A phenylalanine on one of the target's strands marked the site, amid a patch of hydrophobic side chains bordered by an open strand edge and by loops bearing charged residues. The target was a neocarzinostatin family protein from Nocardioidaceae, and the binder was an 87-residue minibinder. All structures and binding effects described here, however plausible, were computed and not measured.

Target sequence: MRHISLAVALTAAAATAATVPLPAGAAPDTEVFVVSTQFWDGPSPVVAATGPFAGCTSVQELDGAQAIQTGPNSVLFVGTKELDCADGTVTIAYEATINTRSGRKTFGTWSVVDSTLDGVAFGGGRLTGDAARCELLPGAEGCILDTFTGSVGG

Starting binder sequence: MEFVITFPGGNRKLQRLLFKLVIGIAFFGPDDDDDIDFAEIMQRLSEHPDKDPEKLLRVIDEIERKYPDKLSEEAMEIMREIKEALR

Predicted starting complex, target first:
Amino acid sequence: MRHISLAVALTAAAATAATVPLPAGAAPDTEVFVVSTQFWDGPSPVVAATGPFAGCTSVQELDGAQAIQTGPNSVLFVGTKELDCADGTVTIAYEATINTRSGRKTFGTWSVVDSTLDGVAFGGGRLTGDAARCELLPGAEGCILDTFTGSVGG
Amino acid sequence: MEFVITFPGGNRKLQRLLFKLVIGIAFFGPDDDDDIDFAEIMQRLSEHPDKDPEKLLRVIDEIERKYPDKLSEEAMEIMREIKEALR
């Protein structure tokens, strides 16, 4: 079970961290959670989560998010999200960039900025977003599948 | 830095809708499609959100006219909701 590499090609459907082929030496195999962001309503469901995030069920985008044009084909998204978990809450800060000519994917980072959840007093890692068709809600045709990988502690 | 879309101290619902619109266009616009100038869309949206609802309505109408059938259903629905919120 420590190695999920063979499952990526077959069934690593759950929580397999997206491998970043270029950053050599990364070993971010600790904590993963995935959020399916719906544009129209309230909190988004947590689709998969491991470790201390296993009891987290929803995520809410907090006020004050920004979209910043950083180049002709580049947008930086900056904001905060609050995870609602069985035993507490976690607030993370994130930033993520999209290339607007290719679209569909963001790459960025996240970090814990506040938490009442045991084992998650600090931490962070990589964030990737991917455009997807959502089957969860009738009439909803798009969502963003945000994958947060990294490590936490405390 | 070309622009930032926020409504500091303003209408938080409208700010969230504009943020969602930018995300919707950025993620669900056609890949490799040269018909959509995203930088122009972002610039248009940034010029009006803090000042003048009538200008913002006109910008949204211009986006719909310039990119007919190029925007996702999600983006179109968000634009309708923005128009309703500005009325």
């Amino acid at each position: 079970m420590r190695h999920i590499s063979l499952a990526v090609a077959l069934t690593a459907a759950a929580a397999t961290a997206a491998t970043v082929p270029l950053p050599a030496g990364a070993a971010p195999d600790t904590e993963v959670f995935v959020v399916s962001t719906q544009f129209w309503d309230g909190p988004s469901p947590v689709v998969a989560a491991t470790g201390p995030f296993a009891g987290c069920t929803s995520v809410q985008e907090l006020d004050g998010a920004q979209a910043i044009q950083t180049g002709p084909n580049s947008v930086l998204f900056v904001g905060t999200k609050e995870l609602d978990c069985a035993d507490g809450t976690v607030t993370i800060a994130y930033e993520a960039t999209i290339n607007t000519r290719s679209g569909r994917k963001t790459f960025g980072t996240w970090s814990v900025v506040d938490s009442t959840l045991d084992g998650v007093a600090f931490g962070g890692g990589r964030l990737t977003g991917d455009a997807a068709r959502c089957e969860l809600l009738p009439g909803a045709e798009g969502c963003i599948l945000d994958t947060f990988t990294g490590s936490v502690g405390g | 830095m070309e622009f930032v879309i926020t409504f500091p101290g303003g209408n938080r619902k409208l700010q969230r809708l504009l943020f969602k619109l930018v995300i919707g266009i950025a993620f669900f616009g056609p890949d490799d499609d040269d018909d959509i100038d995203f930088a122009e869309i972002m610039q248009r949206l940034s010029e009006h959100p803090d000042k003048d609802p009538e200008k913002l309505l006109r910008v949204i109408d211009e986006i719909e006219r310039k990119y007919p059938d190029k925007l996702s259903e999600e983006a179109m629905e968000i634009m309708r909701e923005i128009k309703e919120a500005l009325r």

In the starting model, the binder's first strand paired with target A67 and Q69. Its first helix lay across that phenylalanine, F77, and reached target F39, I98 and I144, while its second helix touched target V75 and T100. Each design was compared with the parent, the best binder up to that point.

The first design combined F27M, M42I and E74D, and its predicted hold on the target was looser. In the parent, binder F27 lay against target I98, R104, T106, A131 and I144, binder M42 against A67 and Q69, and binder E74 against E141. The variant could not be placed on the target with confidence, so its contacts were unknown and no single change could be blamed.

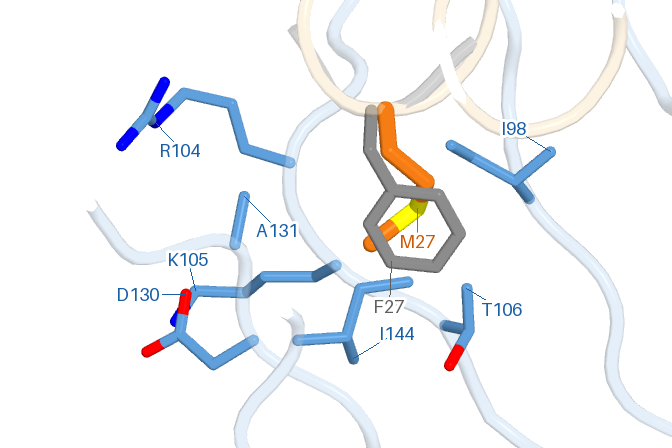
F27M near target I98, R104, T106 and I144, with the old side chain in gray, the new one in orange and target residues in blue. Here and below, any dashes link polar atoms that lie close in one sampled model; the text follows the consensus of the predictions, so the two can differ.

Engineered into the parent, F38Y loosened predicted binding. The phenylalanine, in the second helix, had touched target V75 and T100, whereas tyrosine kept only T100. Binder R16 also lost its salt bridge to target D63. The added hydroxyl may have fitted poorly beside the nonpolar valine.

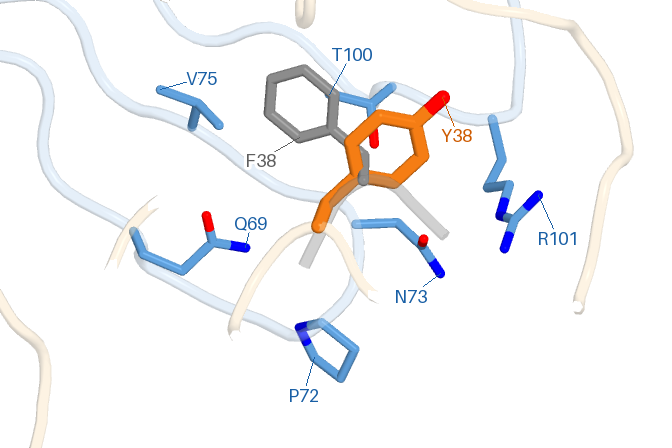
F38Y beside target V75 and T100.

The D33P variant was expected to bind more strongly than the parent, and it took over that role. The loop aspartate had made no lasting target contact, but proline rested against target R101. Elsewhere, binder T6 gained a hydrogen bond to target Q66, and binder F7 a backbone hydrogen bond with G64. Proline restricts the backbone and may have steadied the loop against the arginine.

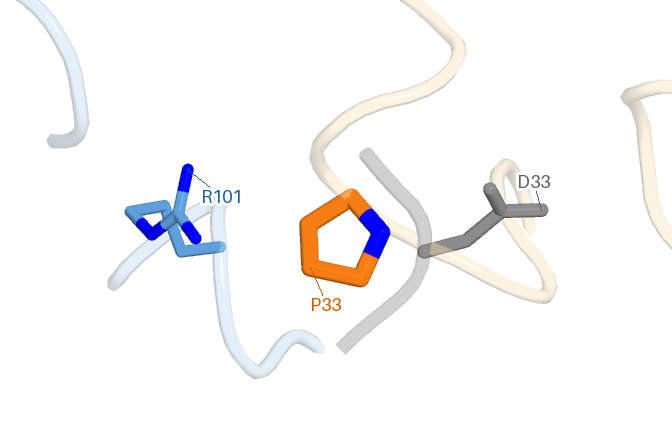
D33P beside target R101.

Versus the parent, the E77R variant was predicted to be about as good a binder and was not retained. The change, in the fourth helix, removed a like charge near target E141, but the arginine only grazed that residue. The hydrogen bonds from binder T6 and F7 were also lost, possibly offsetting any relief of repulsion.

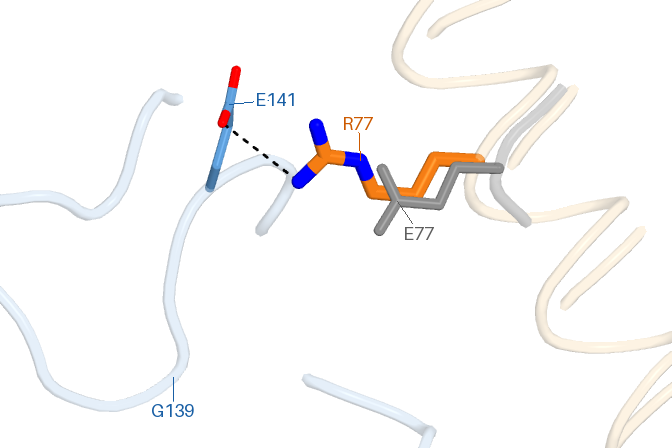
E77R near target G139 and E141.

Together, F19Y, K20R and F38W lowered predicted affinity. In the first helix, binder F19 had nestled among target F39, E61, A65 and F77; tyrosine kept only E61 of these and hydrogen-bonded to Y94. Arginine at position 20 still lay on target F39 and W40 but lacked the lysine's hydrogen bond to the F39 backbone. Tryptophan at position 38, like tyrosine earlier, kept T100 and lost V75. Reduced hydrophobic packing was a plausible cause, although the changes were not separated.

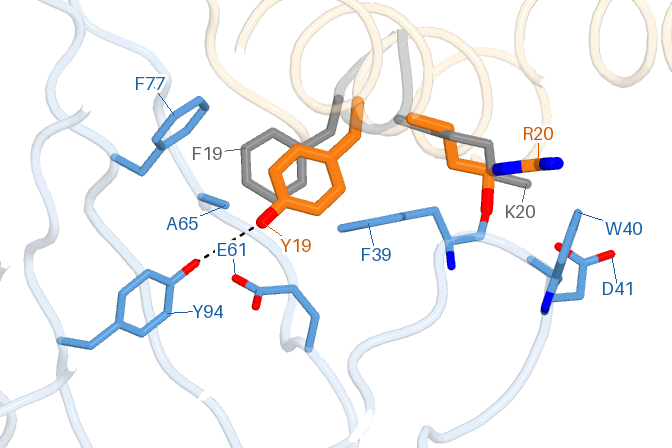
F19Y and K20R near target F39, W40, E61, F77 and Y94.

When T6L was modeled, the complex was stabilized, and this design became the parent. Threonine, in the binder's first strand, had touched and hydrogen-bonded to target Q66. Leucine instead made a backbone hydrogen bond with A67, and neighboring binder I5 settled against target A67, Q69 and V75. Binder V4 lost contact with target I68, and binder F7 lost backbone bonds to G64 and A65. The benefit seemed to come from a reseated strand more than from the leucine side chain itself.

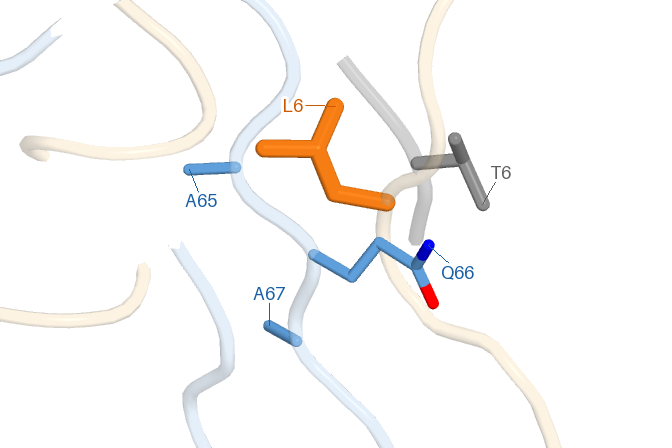
T6L alongside target A65, Q66 and A67.

The next changes were E2Q, I23V and A39E. The predicted hold on the target was tighter, and all three were carried forward. Near the binder's N terminus, glutamine lay against target T70, which glutamate had only brushed. The smaller valine in the first helix preserved contact with target F39 and F77. In the second helix, glutamate reached target Q69 and P72, which alanine had scarcely met. Added contact at the rim may have helped, but no change was tested alone.

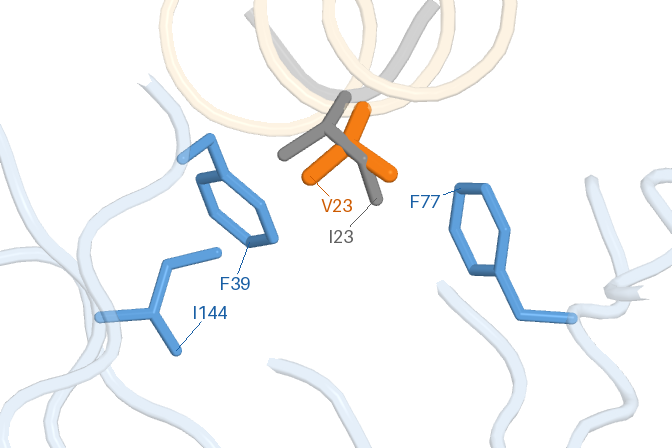
I23V near target F39, F77 and I144.

Introduced together, R16K, K20Q and E73P weakened predicted binding. Lysine at position 16 lost the arginine's salt bridge to target D63 and only skimmed W40 and G42. Glutamine at position 20 hydrogen-bonded to the target W40 backbone but left F39, and position 73 had no stable target contact before or after. Binder F19 and V22 gained contact with target A67, while binder I5 lost its side-chain packing. The losses at positions 16 and 5 were both plausible contributors.

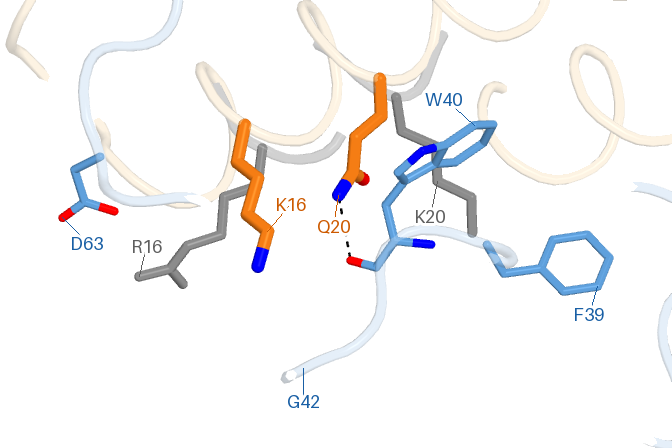
R16K and K20Q near target F39, W40, G42 and D63.

The E74R variant was expected to bind on par with the parent, which was kept. Glutamate in the fourth helix had lain just within reach of target E141 and G142, whereas arginine contacted G142 and hydrogen-bonded to its backbone. Binder A26 and P30 gained hydrogen bonds to target R104, but binder F27 lost packing on R104 and binder E77 on E141. The gains and losses apparently balanced.

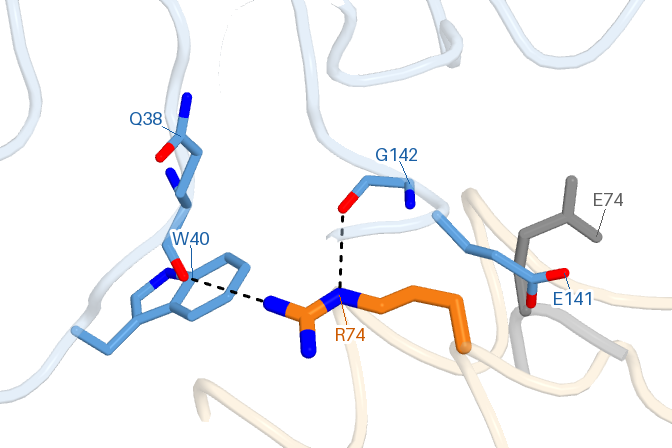
E74R near target W40, E141 and G142.

Versus the parent, the design with Q2H, R12N and K20Q was predicted to be the weaker binder. Histidine gave up target T70 and only grazed Q69. Asparagine, in the first helix, replaced the salt bridge to target D63 with a neutral hydrogen bond. Glutamine at position 20 touched target F39 and bonded to the W40 backbone. Despite a new salt bridge from binder R16 to target D41, weaker strand contacts may have prevailed: binder I5 left Q69 and V75, and binder L6 lost its bond with A67.

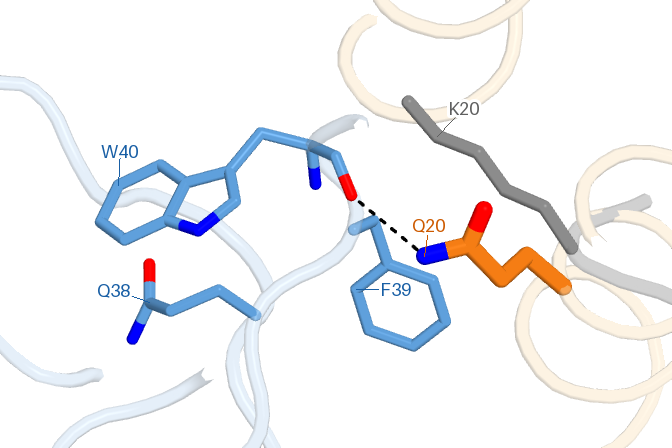
K20Q beside target Q38, F39 and W40.

On its own, G10E lowered predicted affinity. Neither residue made a persistent target contact, so the contacts did not explain the result. Glycine adopts backbone angles that are unfavorable for other residues, which the loop before the first helix may have required.

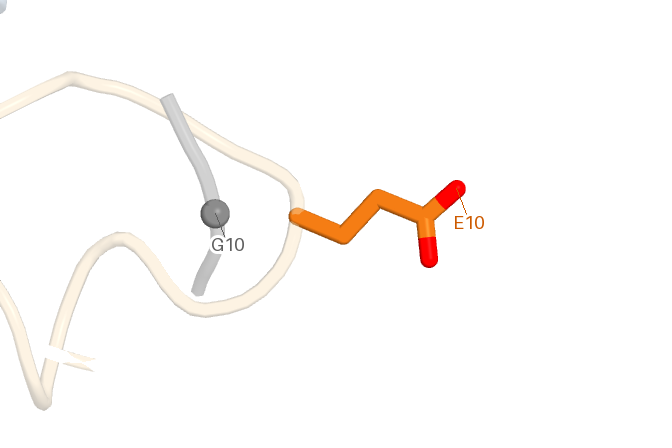
G10E, with the old binder laid onto the new pose and no target residue close enough to be drawn.

When F38L was modeled, the complex was destabilized. Leucine touched target N73 in place of T100. Binder I5 withdrew from target Q69 and V75, and binder L6 lost its backbone bond with A67, although new contacts formed with Q66 and I68. Taken with the tyrosine and tryptophan designs, this suggested that the position favored the particular size and shape of phenylalanine.

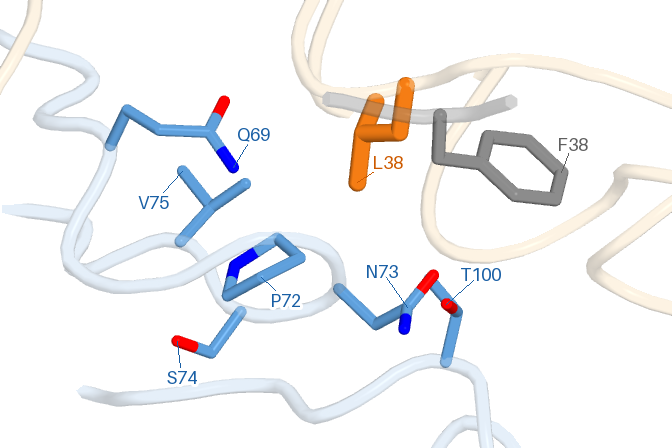
F38L near target N73, V75 and T100.

The change F27L made the predicted hold on the target far looser. Phenylalanine, in the first helix, had contacted target I98, R104, K105, T106 and I144 and made a backbone hydrogen bond with R104. Leucine kept most of these neighbors and added A131, but lost T106 and the hydrogen bond. Binder I5 also lost its packing, while binder R16 gained a salt bridge to target D41. The flat ring probably fitted this pocket in a way that a branched side chain could not.

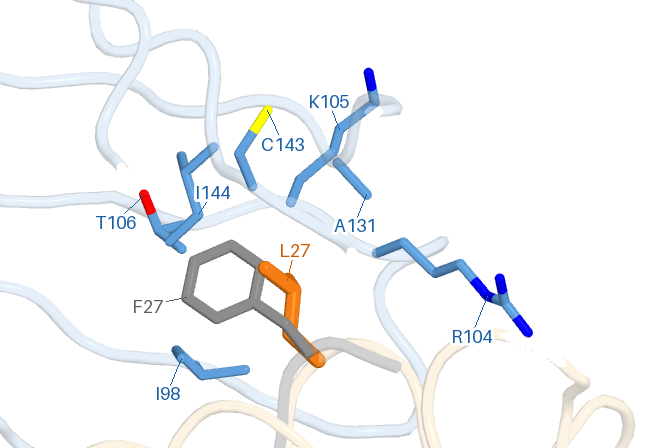
F27L among target I98, R104, T106, A131 and I144.

Engineered into the parent, F3Y, L6I and F38L greatly loosened predicted binding. Tyrosine preserved the packing and backbone pairing with target Q69, and leucine at position 38 this time stayed on T100. Isoleucine at position 6, however, lost the backbone bond with A67 and made only glancing contact. Binder I5 left target Q69 and V75, and binder P8 left Q66. Because F38L alone had cost less, the strand changes probably added to the loss.

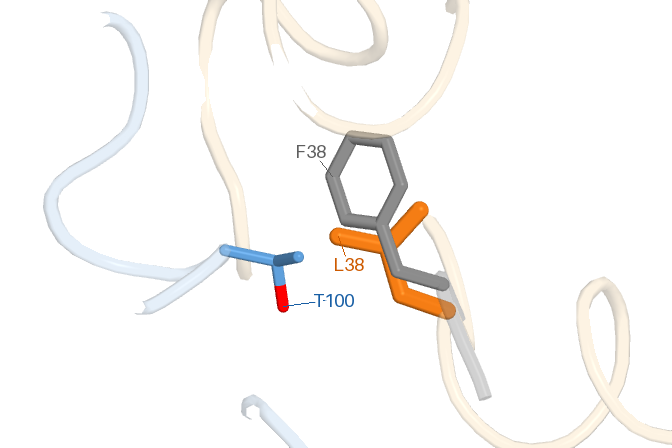
F38L beside target T100.

The variant with Q2Y, K20M and F27W was expected to bind far more weakly than the parent. Tyrosine spread over target Q69, T70 and G71, and methionine kept the lysine's contacts with F39 and W40. Tryptophan reached further, to target G129, D130 and A131, but lost the backbone bond with R104. The binder shifted on the target, and its F3 and I5 lost packing on Q69. The larger ring may have displaced it, although this change was not isolated.

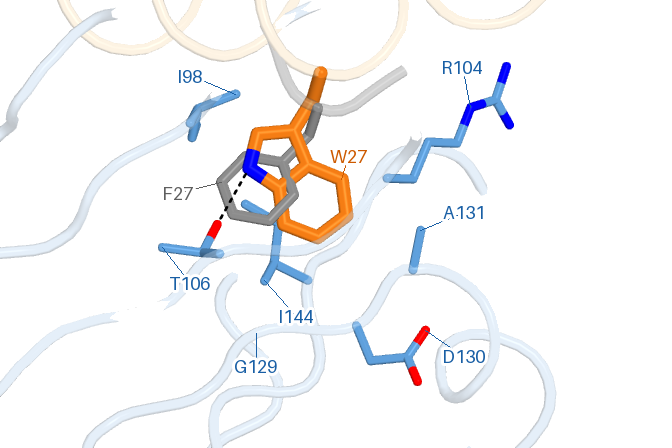
F27W among target I98, R104, T106, D130 and I144.

The best design overall carried E2Q, T6L, I23V, D33P and A39E. It was predicted to bind far better than the starting binder, with a confidently modeled interface.

Final binder sequence: MQFVILFPGGNRKLQRLLFKLVVGIAFFGPDDPDDIDFEEIMQRLSEHPDKDPEKLLRVIDEIERKYPDKLSEEAMEIMREIKEALR

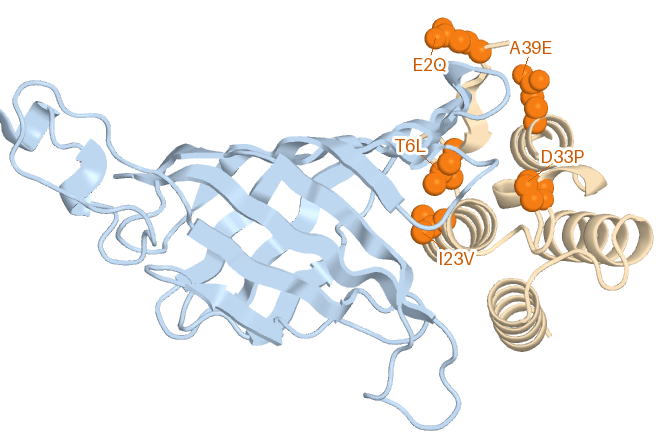
The whole final complex, with the target in pale blue, the binder in pale orange and side chains that differ from the start as orange spheres.

For this target, the predictions favored a binder strand paired with target A67 and Q69 through positions 3, 5 and 6, with leucine at 6 and the I5 side chain packed against the target. They favored a nonpolar helix face, with binder F19, V22 and V23 over target F77 and binder F28 against A131 and I144. The clearest side-chain preferences were phenylalanine at 27, between target I98, T106 and I144, and phenylalanine at 38, beside T100. At the rim, the best model had arginines at 12 and 16 paired with target D63, proline at 33 against R101, and glutamine at 2 and glutamate at 39 near T70 and P72, respectively.

The predictions argued against resizing the rings at 27 and 38, replacing binder G10 with glutamate, or unseating the strand, since binder I5 lost packing in many of the weaker designs. Arginines placed near target E141 brought no predicted gain.